# Side-chain swaps in a minibinder against a DUF6973 domain-containing protein

A tryptophan on one of the target's helices was the most distinctive residue of the site, which also included small hydrophobic side chains, other aromatic rings and a few acidic groups. The target was a DUF6973 domain-containing protein from Paenibacillaceae, possibly a single domain of it. All structures and outcomes described here were computed, and none was tested in the laboratory.

Target sequence: MAVHLQMVEEVEQGLITTDEQAWARMAELAALDLPEPIQPFAAYVGSFLTTVGEMAAAILAVGPIDAYTAKSCADTAFEKAGTSGYTGVEDGKQDAFRHAYWNVLMSRDIGTSQAKKVADIHEDYNPGTALANEMDLWNNSVGRNIWSAYPSSSDDSNNALVTETKSKLNAGLMKYIKNGAIVWTNA

Starting binder sequence: MTNEEKLKELAQIREVIKKAKEEEPGNYVLAFLLVPLSKLEKYVKEGGNKDKEVKKEIESLKKFIKQ

This is the structural model for those sequences.
Amino acid sequence: MAVHLQMVEEVEQGLITTDEQAWARMAELAALDLPEPIQPFAAYVGSFLTTVGEMAAAILAVGPIDAYTAKSCADTAFEKAGTSGYTGVEDGKQDAFRHAYWNVLMSRDIGTSQAKKVADIHEDYNPGTALANEMDLWNNSVGRNIWSAYPSSSDDSNNALVTETKSKLNAGLMKYIKNGAIVWTNA
Amino acid sequence: MTNEEKLKELAQIREVIKKAKEEEPGNYVLAFLLVPLSKLEKYVKEGGNKDKEVKKEIESLKKFIKQ
């Protein structure tokens, strides 16, 4: 897990920009005896790409640069969901926001096709009830559609995309679970 | 799960990864997995008490190696 944390930082900083560089750096870091942070053993509620197997699957599916970029997007989505003002960390409106917004950021940064692969892997590795899985897949797809419809001339900063994602959630385009049933986010 | 049961599961995962690595020696993801696996084994051997997190990691690794 220390390797993943270092890789995310180096990809974020633009120090590693190609999959070939990323594979070489991963091999170099794996040979080092890095301090093990407590975070590799913690799965925060609502966090994405938090286990070794899930991250390995993402790396194989989309390549290490896009996988580590997706993890950076996941960390941002966790942070912004926590300060969004929505309630319902699991299956509620905050959960809907976090899933959609993660997919907005991934679509921006790695492309919609790569974003779908990563999001599907996350849901496969973290199954819930059939209703929760259906809800999460829907909210993931809404996020990718938000980005696809977003004008190329518009501000695409993290904060601008928070505003856009909240607008779509408030308009009822996403789903959450209320009293055991999937409902629209304006219900 | 007892710590003995956790270590047995991790040893089984390690054997699967080692065999896969012999068949695909250039697969860097396999080499990468051995590092966090070893650290997880050490944590459990030293009496680590985050049982839920360890179980989730074991389940994730088992899912990955099953494909």
């Amino acid at each position: 897990m220390a390797v993943h944390l270092q890789m995310v930082e180096e990809v974020e900083q633009g120090l590693i920009t190609t999959d070939e560089q990323a594979w070489a750096r991963m091999a170099e870091l794996a040979a080092l005896d890095l301090p093990e942070p407590i975070q590799p053993f913690a799965a925060y509620v609502g966090s994405f790409l938090t286990t070794v197997g899930e991250m390995a699957a993402a790396i194989l599916a989309v390549g290490p640069i896009d996988a580590y970029t997706a993890k950076s997007c996941a960390d941002t989505a966790f942070e912004k969901a926590g300060t969004s003002g929505y309630t319902g960390v699991e299956d509620g409106k905050q959960d809907a926001f976090r899933h959609a917004y993660w997919n907005v950021l991934m679509s921006r940064d790695i492309g919609t096709s790569q974003a779908k692969k990563v999001a599907d892997i996350h849901e496969d590795y973290n199954p819930g009830t059939a209703l929760a899985n259906e809800m999460d897949l829907w909210n993931n797809s809404v996020g990718r559609n938000i980005w696809s419809a977003y004008p190329s001339s518009s501000d695409d900063s993290n904060n601008a995309l928070v505003t856009e994602t909240k607008s779509k959630l408030n308009a009822g385009l996403m789903k959450y679970i209320k009293n055991g049933a999937i409902v629209w986010t304006n219900a | 799960m007892t710590n003995e049961e956790k270590l047995k599961e991790l040893a089984q995962i390690r054997e699967v990864i080692k065999k896969a690595k012999e068949e695909e020696p250039g697969n860097y993801v396999l080499a990468f997995l051995l590092v966090p696996l070893s650290k997880l084994e050490k944590y459990v051997k030293e009496g680590g008490n985050k049982d839920k997190e360890v179980k989730k990691e074991i389940e994730s690794l088992k899912k990955f190696i099953k494909q």

The 67-residue binder met the target through its second and third helices. Helix 2 lay against the target's Trp23, Met26 and Ala30, while helix 3 ran past the target's Phe41, Thr51 and Gly53 toward Asp124 and Tyr125. Each mutant carried one swap and was compared with the baseline, meaning the best design up to that point.

## Tyr28→Glu

The first mutant carried Tyr28→Glu in helix 2, where the tyrosine had rested against the target's Trp23. Predicted affinity increased, and the mutant became the baseline. Glu28 still lay against Trp23, so the contact did not require a second aromatic ring. A flexible side chain may have fitted more easily, offering its methylene groups to the tryptophan and its charged tip to water.

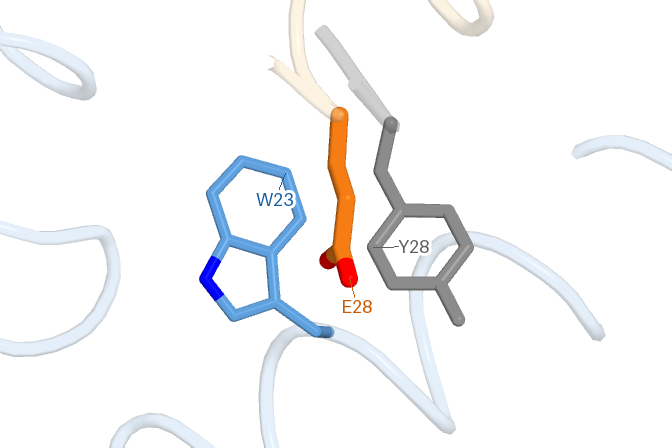
Tyr28→Glu beside the target's Trp23, with the old side chain in gray, the new one in orange and target residues in blue. Here and below, any dashes link polar atoms that lie close in one sampled model; the discussion ignores those that don't recur across predictions.

## Phe64→Ser

Phe64→Ser altered a residue late in helix 3 whose ring had covered the target's Ala56, Ala57 and Leu60. The modelled interaction got much weaker, and the swap was discarded. The mutant could not be placed on the target with confidence. Serine is small and polar, so it probably left this hydrophobic patch uncovered and removed an anchor of the interface.

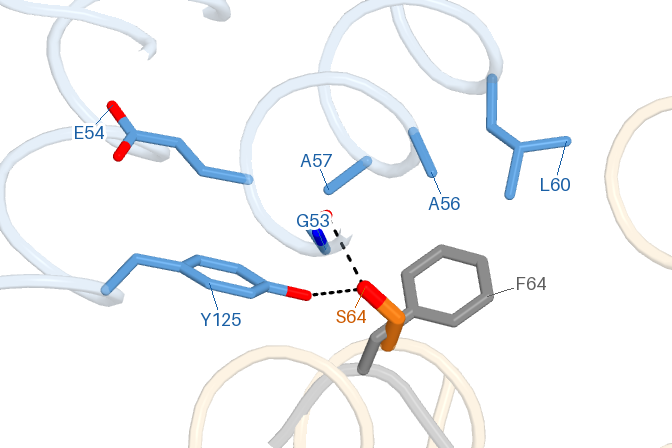
Phe64→Ser near the target's Ala56, Ala57, Leu60 and Tyr125.

## Ser60→Gln

In helix 3, Ser60→Gln replaced a serine that had hydrogen-bonded to the target's Thr51 and the backbone of Gly53, and had also touched Tyr125. This mutant was predicted to bind far worse and was dropped. No reliable binding geometry emerged. Because glycine lets a neighbouring helix approach closely, the longer glutamine may have lacked room.

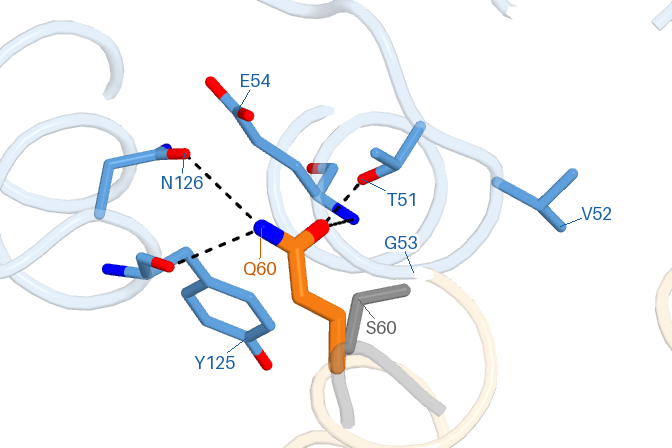
Ser60→Gln among the target's Thr51, Gly53, Glu54, Tyr125 and Asn126.

## Val29→Ile

The swap Val29→Ile added a methylene group to a helix 2 residue that had contacted the target's Trp23 and Ala56. It was predicted to boost binding and joined Glu28 in the baseline. Ile29 kept both partners and also reached the target's Ile59. The extra carbon probably filled spare hydrophobic space without changing the branched character of the side chain.

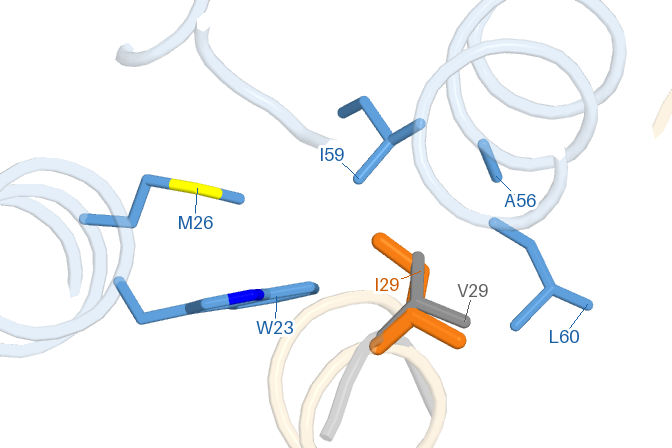
Val29→Ile with the target's Trp23, Ala56, Ile59 and Leu60.

## Ser60→Gln with Ile29 present

Ser60→Gln was next made in the baseline containing Ile29, where the serine had the same contacts with the target's Thr51, Gly53 and Tyr125. Predicted affinity decreased sharply, and serine was retained. This time a pose was obtained, in which Gln60 hydrogen-bonded to the target's Thr51 and Asn126 and to the backbones of Glu54 and Tyr125, but no longer met Gly53. Both glutamine mutants therefore suggested that a close fit against Gly53 mattered more than additional hydrogen bonds.

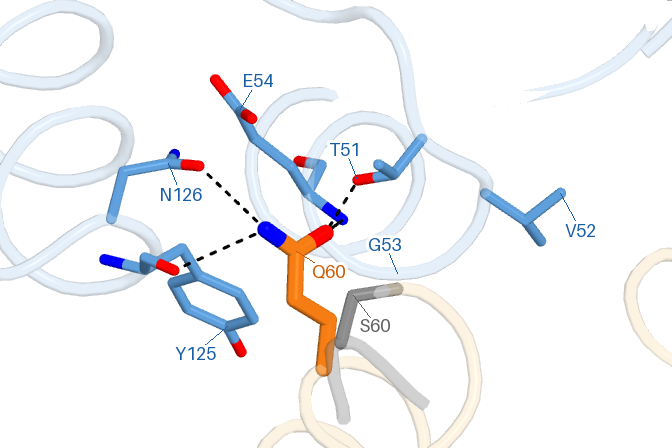
Ser60→Gln in the Ile29 binder, near the target's Thr51, Gly53, Glu54, Tyr125 and Asn126.

## Lys63→Glu

Lys63→Glu reversed a charge in helix 3, where the lysine had formed a salt bridge with the target's Asp124 and leaned on Tyr125. Predicted affinity was essentially unchanged, and the baseline stood. Glu63 kept only the Tyr125 contact, while the binder's Pro36 and Glu53 picked up the target's Met1 and Phe41, respectively. The salt bridge may have been worth little, as is common for ion pairs open to water, or those gains may have offset its loss.

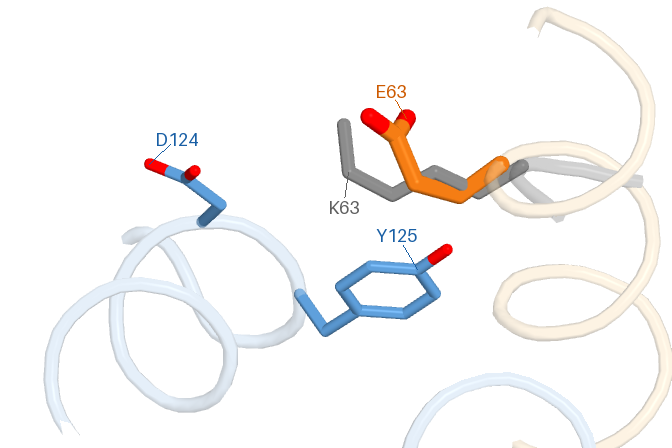
Lys63→Glu beside the target's Asp124 and Tyr125.

## Glu28→Lys

Glu28→Lys reversed the charge of the helix 2 residue lying against the target's Trp23. The modelled interaction got stronger, and Lys28 was carried forward. The lysine also rested on Trp23, and the binder's Phe32 and Pro36 gained contact with the target's Met1. Lysine's longer aliphatic stem may have suited the indole ring, and its positive charge may have suited both that ring and the acidic target, although the contacts did not establish either effect.

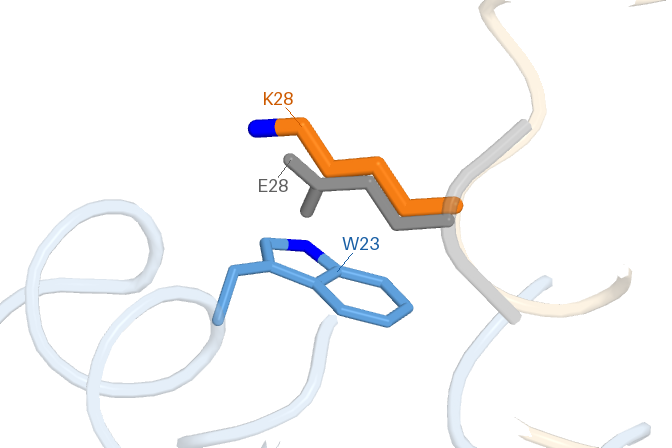
Glu28→Lys against the target's Trp23.

## Lys39→Ser

Lys39→Ser shortened a helix 2 side chain that had hydrogen-bonded to the backbone of the target's Leu34 and formed a salt bridge with Glu36. The mutant was about level with the baseline by the score and was not adopted. Ser39 only grazed the target's Met1, Glu36 and Pro37, while the binder's Lys50 and Glu53 came against the target's Pro40. As at position 63, the polar contacts of the lysine appeared dispensable or easily compensated.

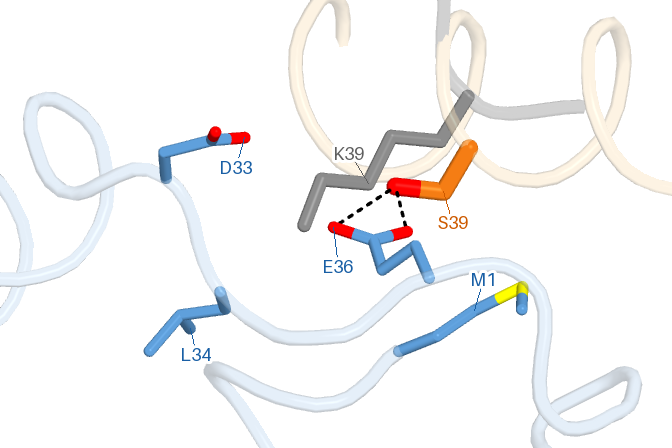
Lys39→Ser near the target's Met1, Asp33, Leu34 and Glu36.

## Leu33→His

Leu33→His put an imidazole ring in helix 2, where the leucine had sat on the target's Ala56. The swap was predicted to diminish binding greatly and was rejected. His33 touched both Val52 and Ala56 of the target, but contacts shifted elsewhere: the binder's Phe32 and Pro36 left the target's Met1, and its Ser60 lost packing against Gly53. Burying a polar ring on this nonpolar surface was probably costly and may have disturbed the seating of both helices.

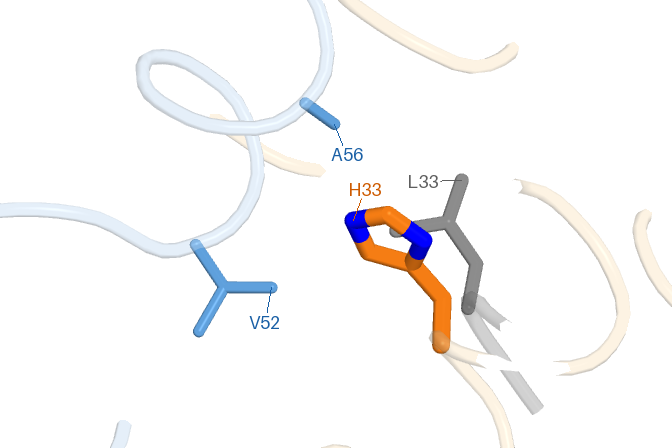
Leu33→His with the target's Val52 and Ala56.

## Lys52→Arg

Lys52→Arg exchanged one basic residue for another at a helix 3 position with no persistent target contact. Predicted binding stayed about the same, so lysine remained. Arg52 found no lasting partner either, as might be expected of a conservative swap at the margin of the interface.

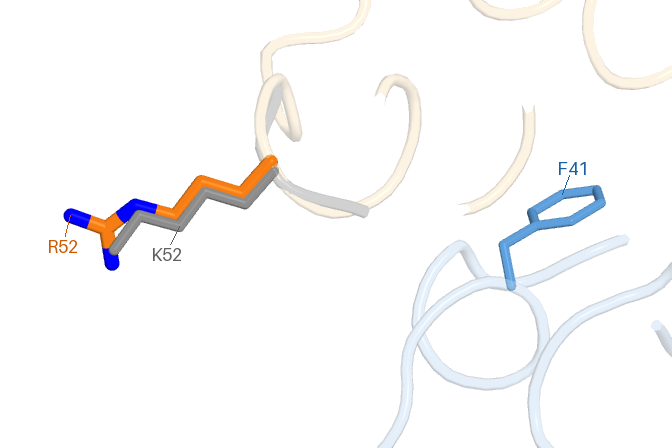
Lys52→Arg near the target's Phe41.

## Lys28→Ile

With Lys28→Ile, a branched hydrophobic residue replaced the helix 2 lysine that had rested on the target's Trp23. The mutant was far inferior by the score, and Lys28 stayed. Ile28 touched Trp23 and also the target's Ala27. Despite some new contacts along helix 3, the binder's Leu33 lost the target's Ala56, and its Phe32 and Pro36 lost Met1. Branching close to the backbone may have nudged helix 2 out of place. Across tyrosine, glutamate, lysine and isoleucine, this position seemed to prefer a flexible chain with a charged tip.

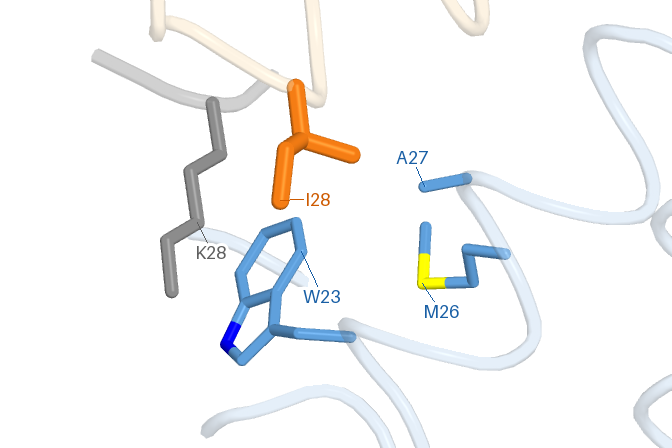
Lys28→Ile beside the target's Trp23, Met26 and Ala27.

## Gln67→Leu

Gln67→Leu changed the binder's C-terminal residue, which lay beyond helix 3 and had only brushed the target's Tyr125. The modelled interaction was neither clearly stronger nor weaker, and the swap was left out. Leu67 made no sustained contact, probably because the mobile chain end did not hold it against the target.

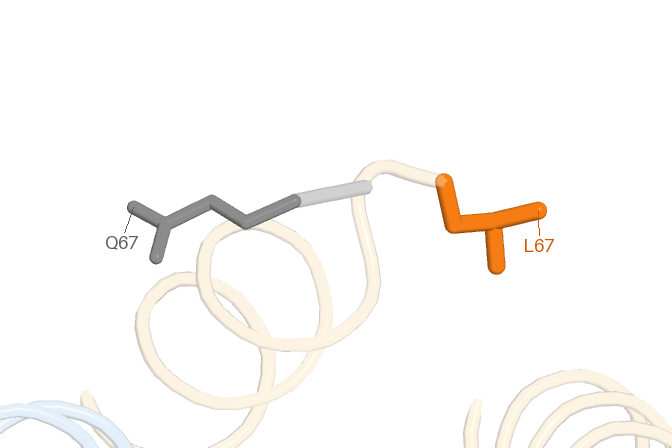
Gln67→Leu, with the old binder laid onto the new pose and no target residue close enough to be drawn.

## Pro36→Met

Pro36→Met replaced a proline within helix 2 that had touched the target's Met1 and Val52. This mutant was predicted to bind better and became the baseline. Met36 kept both contacts and extended to the target's Val3. Nearby, the binder's Phe32 left Met1, and its Lys39 moved from the target's Leu34 and Glu36 to the backbones of Ala30 and Leu32. Methionine probably filled the hydrophobic space more fully, and removing proline may also have steadied the helix by restoring a backbone hydrogen-bond donor.

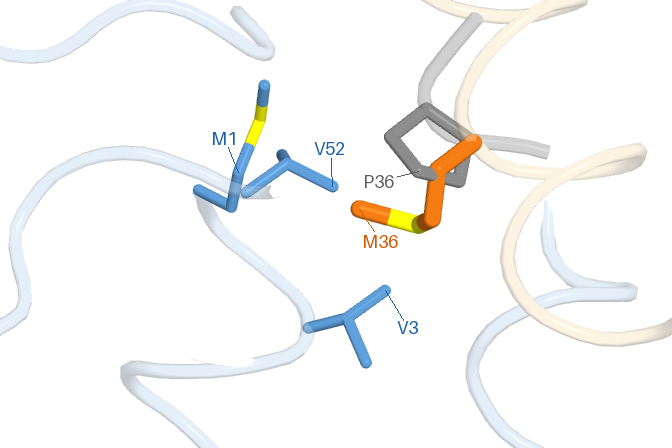
Pro36→Met among the target's Met1, Val3 and Val52.

## Phe64→His

Phe64→His substituted a smaller, polar ring for the helix 3 phenylalanine covering the target's Ala56, Ala57 and Leu60. Predicted affinity decreased steeply, and phenylalanine was kept. His64 held on to Ala56 and hydrogen-bonded to the target's Tyr125, but gave up Ala57 and Leu60. Other contacts also disappeared, including that between the binder's Ile29 and the target's Ile59. Together with the serine mutant, this suggested that the patch needed a large nonpolar group, for which a hydrogen bond was no substitute.

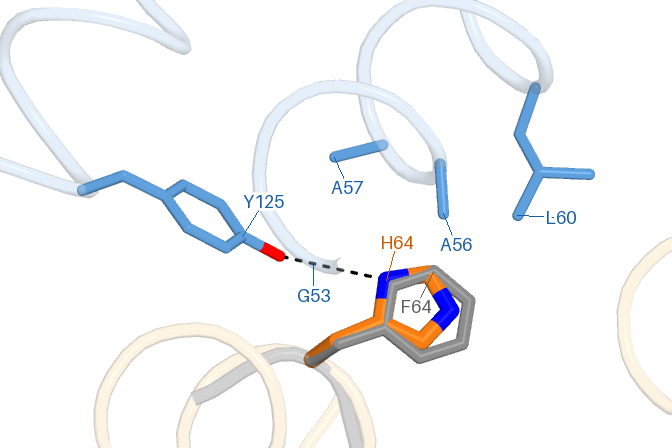
Phe64→His near the target's Ala56, Ala57, Leu60 and Tyr125.

## Glu53→Asp

Glu53→Asp removed a methylene group from a helix 3 residue that had nestled among the target's Ile38, Phe41 and Tyr44 and hydrogen-bonded to the Phe41 backbone. The modelled interaction got weaker, and the baseline was unchanged. Asp53 made only a glancing contact with the target's Pro40. The binder's Lys52 and Lys56 also lost Phe41, and Lys56 lost Tyr44. Since the charge was conserved, shorter reach was the likely cause.

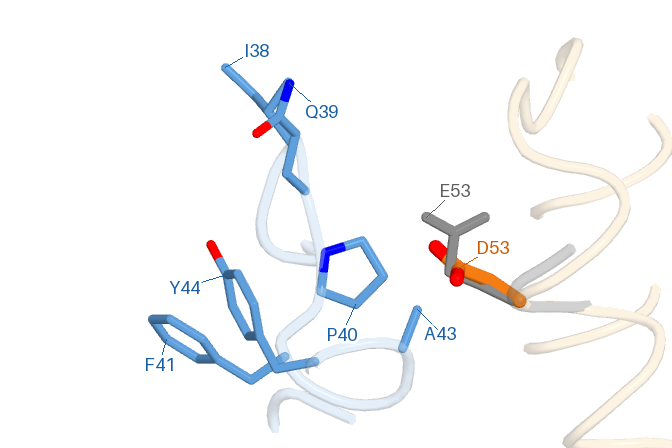
Glu53→Asp with the target's Ile38, Pro40, Phe41 and Tyr44.

## The resulting design

The best design overall differed from the start by Tyr28→Lys (by way of glutamate), Val29→Ile and Pro36→Met, all in helix 2. It was predicted to bind far better than the starting binder, and its interface was modelled with confidence.

Final binder sequence: MTNEEKLKELAQIREVIKKAKEEEPGNKILAFLLVMLSKLEKYVKEGGNKDKEVKKEIESLKKFIKQ

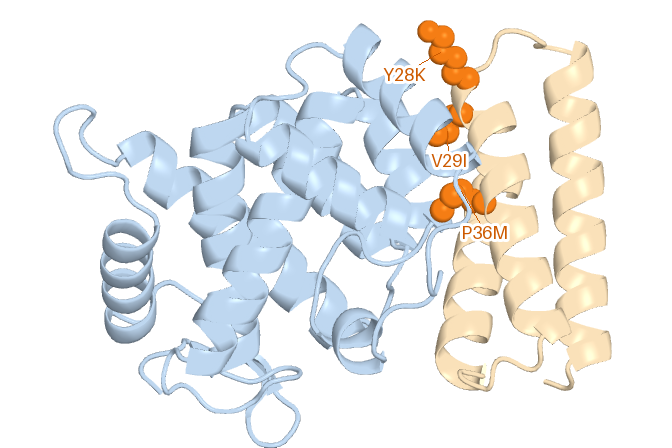
The final complex, with the target in pale blue, the binder in pale orange and the side chains that differ from the start as orange spheres.

## What the target wanted from a binder

The predictions favored nonpolar side chains over the target's hydrophobic surface: Phe64 on Ala56, Ala57 and Leu60, Leu33 on Ala56, Ile29 between Trp23 and Ile59, and Met36 against Met1, Val3 and Val52. At the binder's other key positions they favored a flexible lysine at 28 beside the target's Trp23, a small serine at 60 against Thr51 and Gly53, and a glutamate at 53 long enough to reach the Phe41 backbone. Binder positions 39, 52, 63 and 67 tolerated the swaps tried, even where a salt bridge was lost.

The predictions argued against polar residues at binder positions 33 and 64, a longer side chain at 60, isoleucine at 28 and a shorter acid at 53. They favored a close fit on the hydrophobic surface over new hydrogen bonds gained at its expense.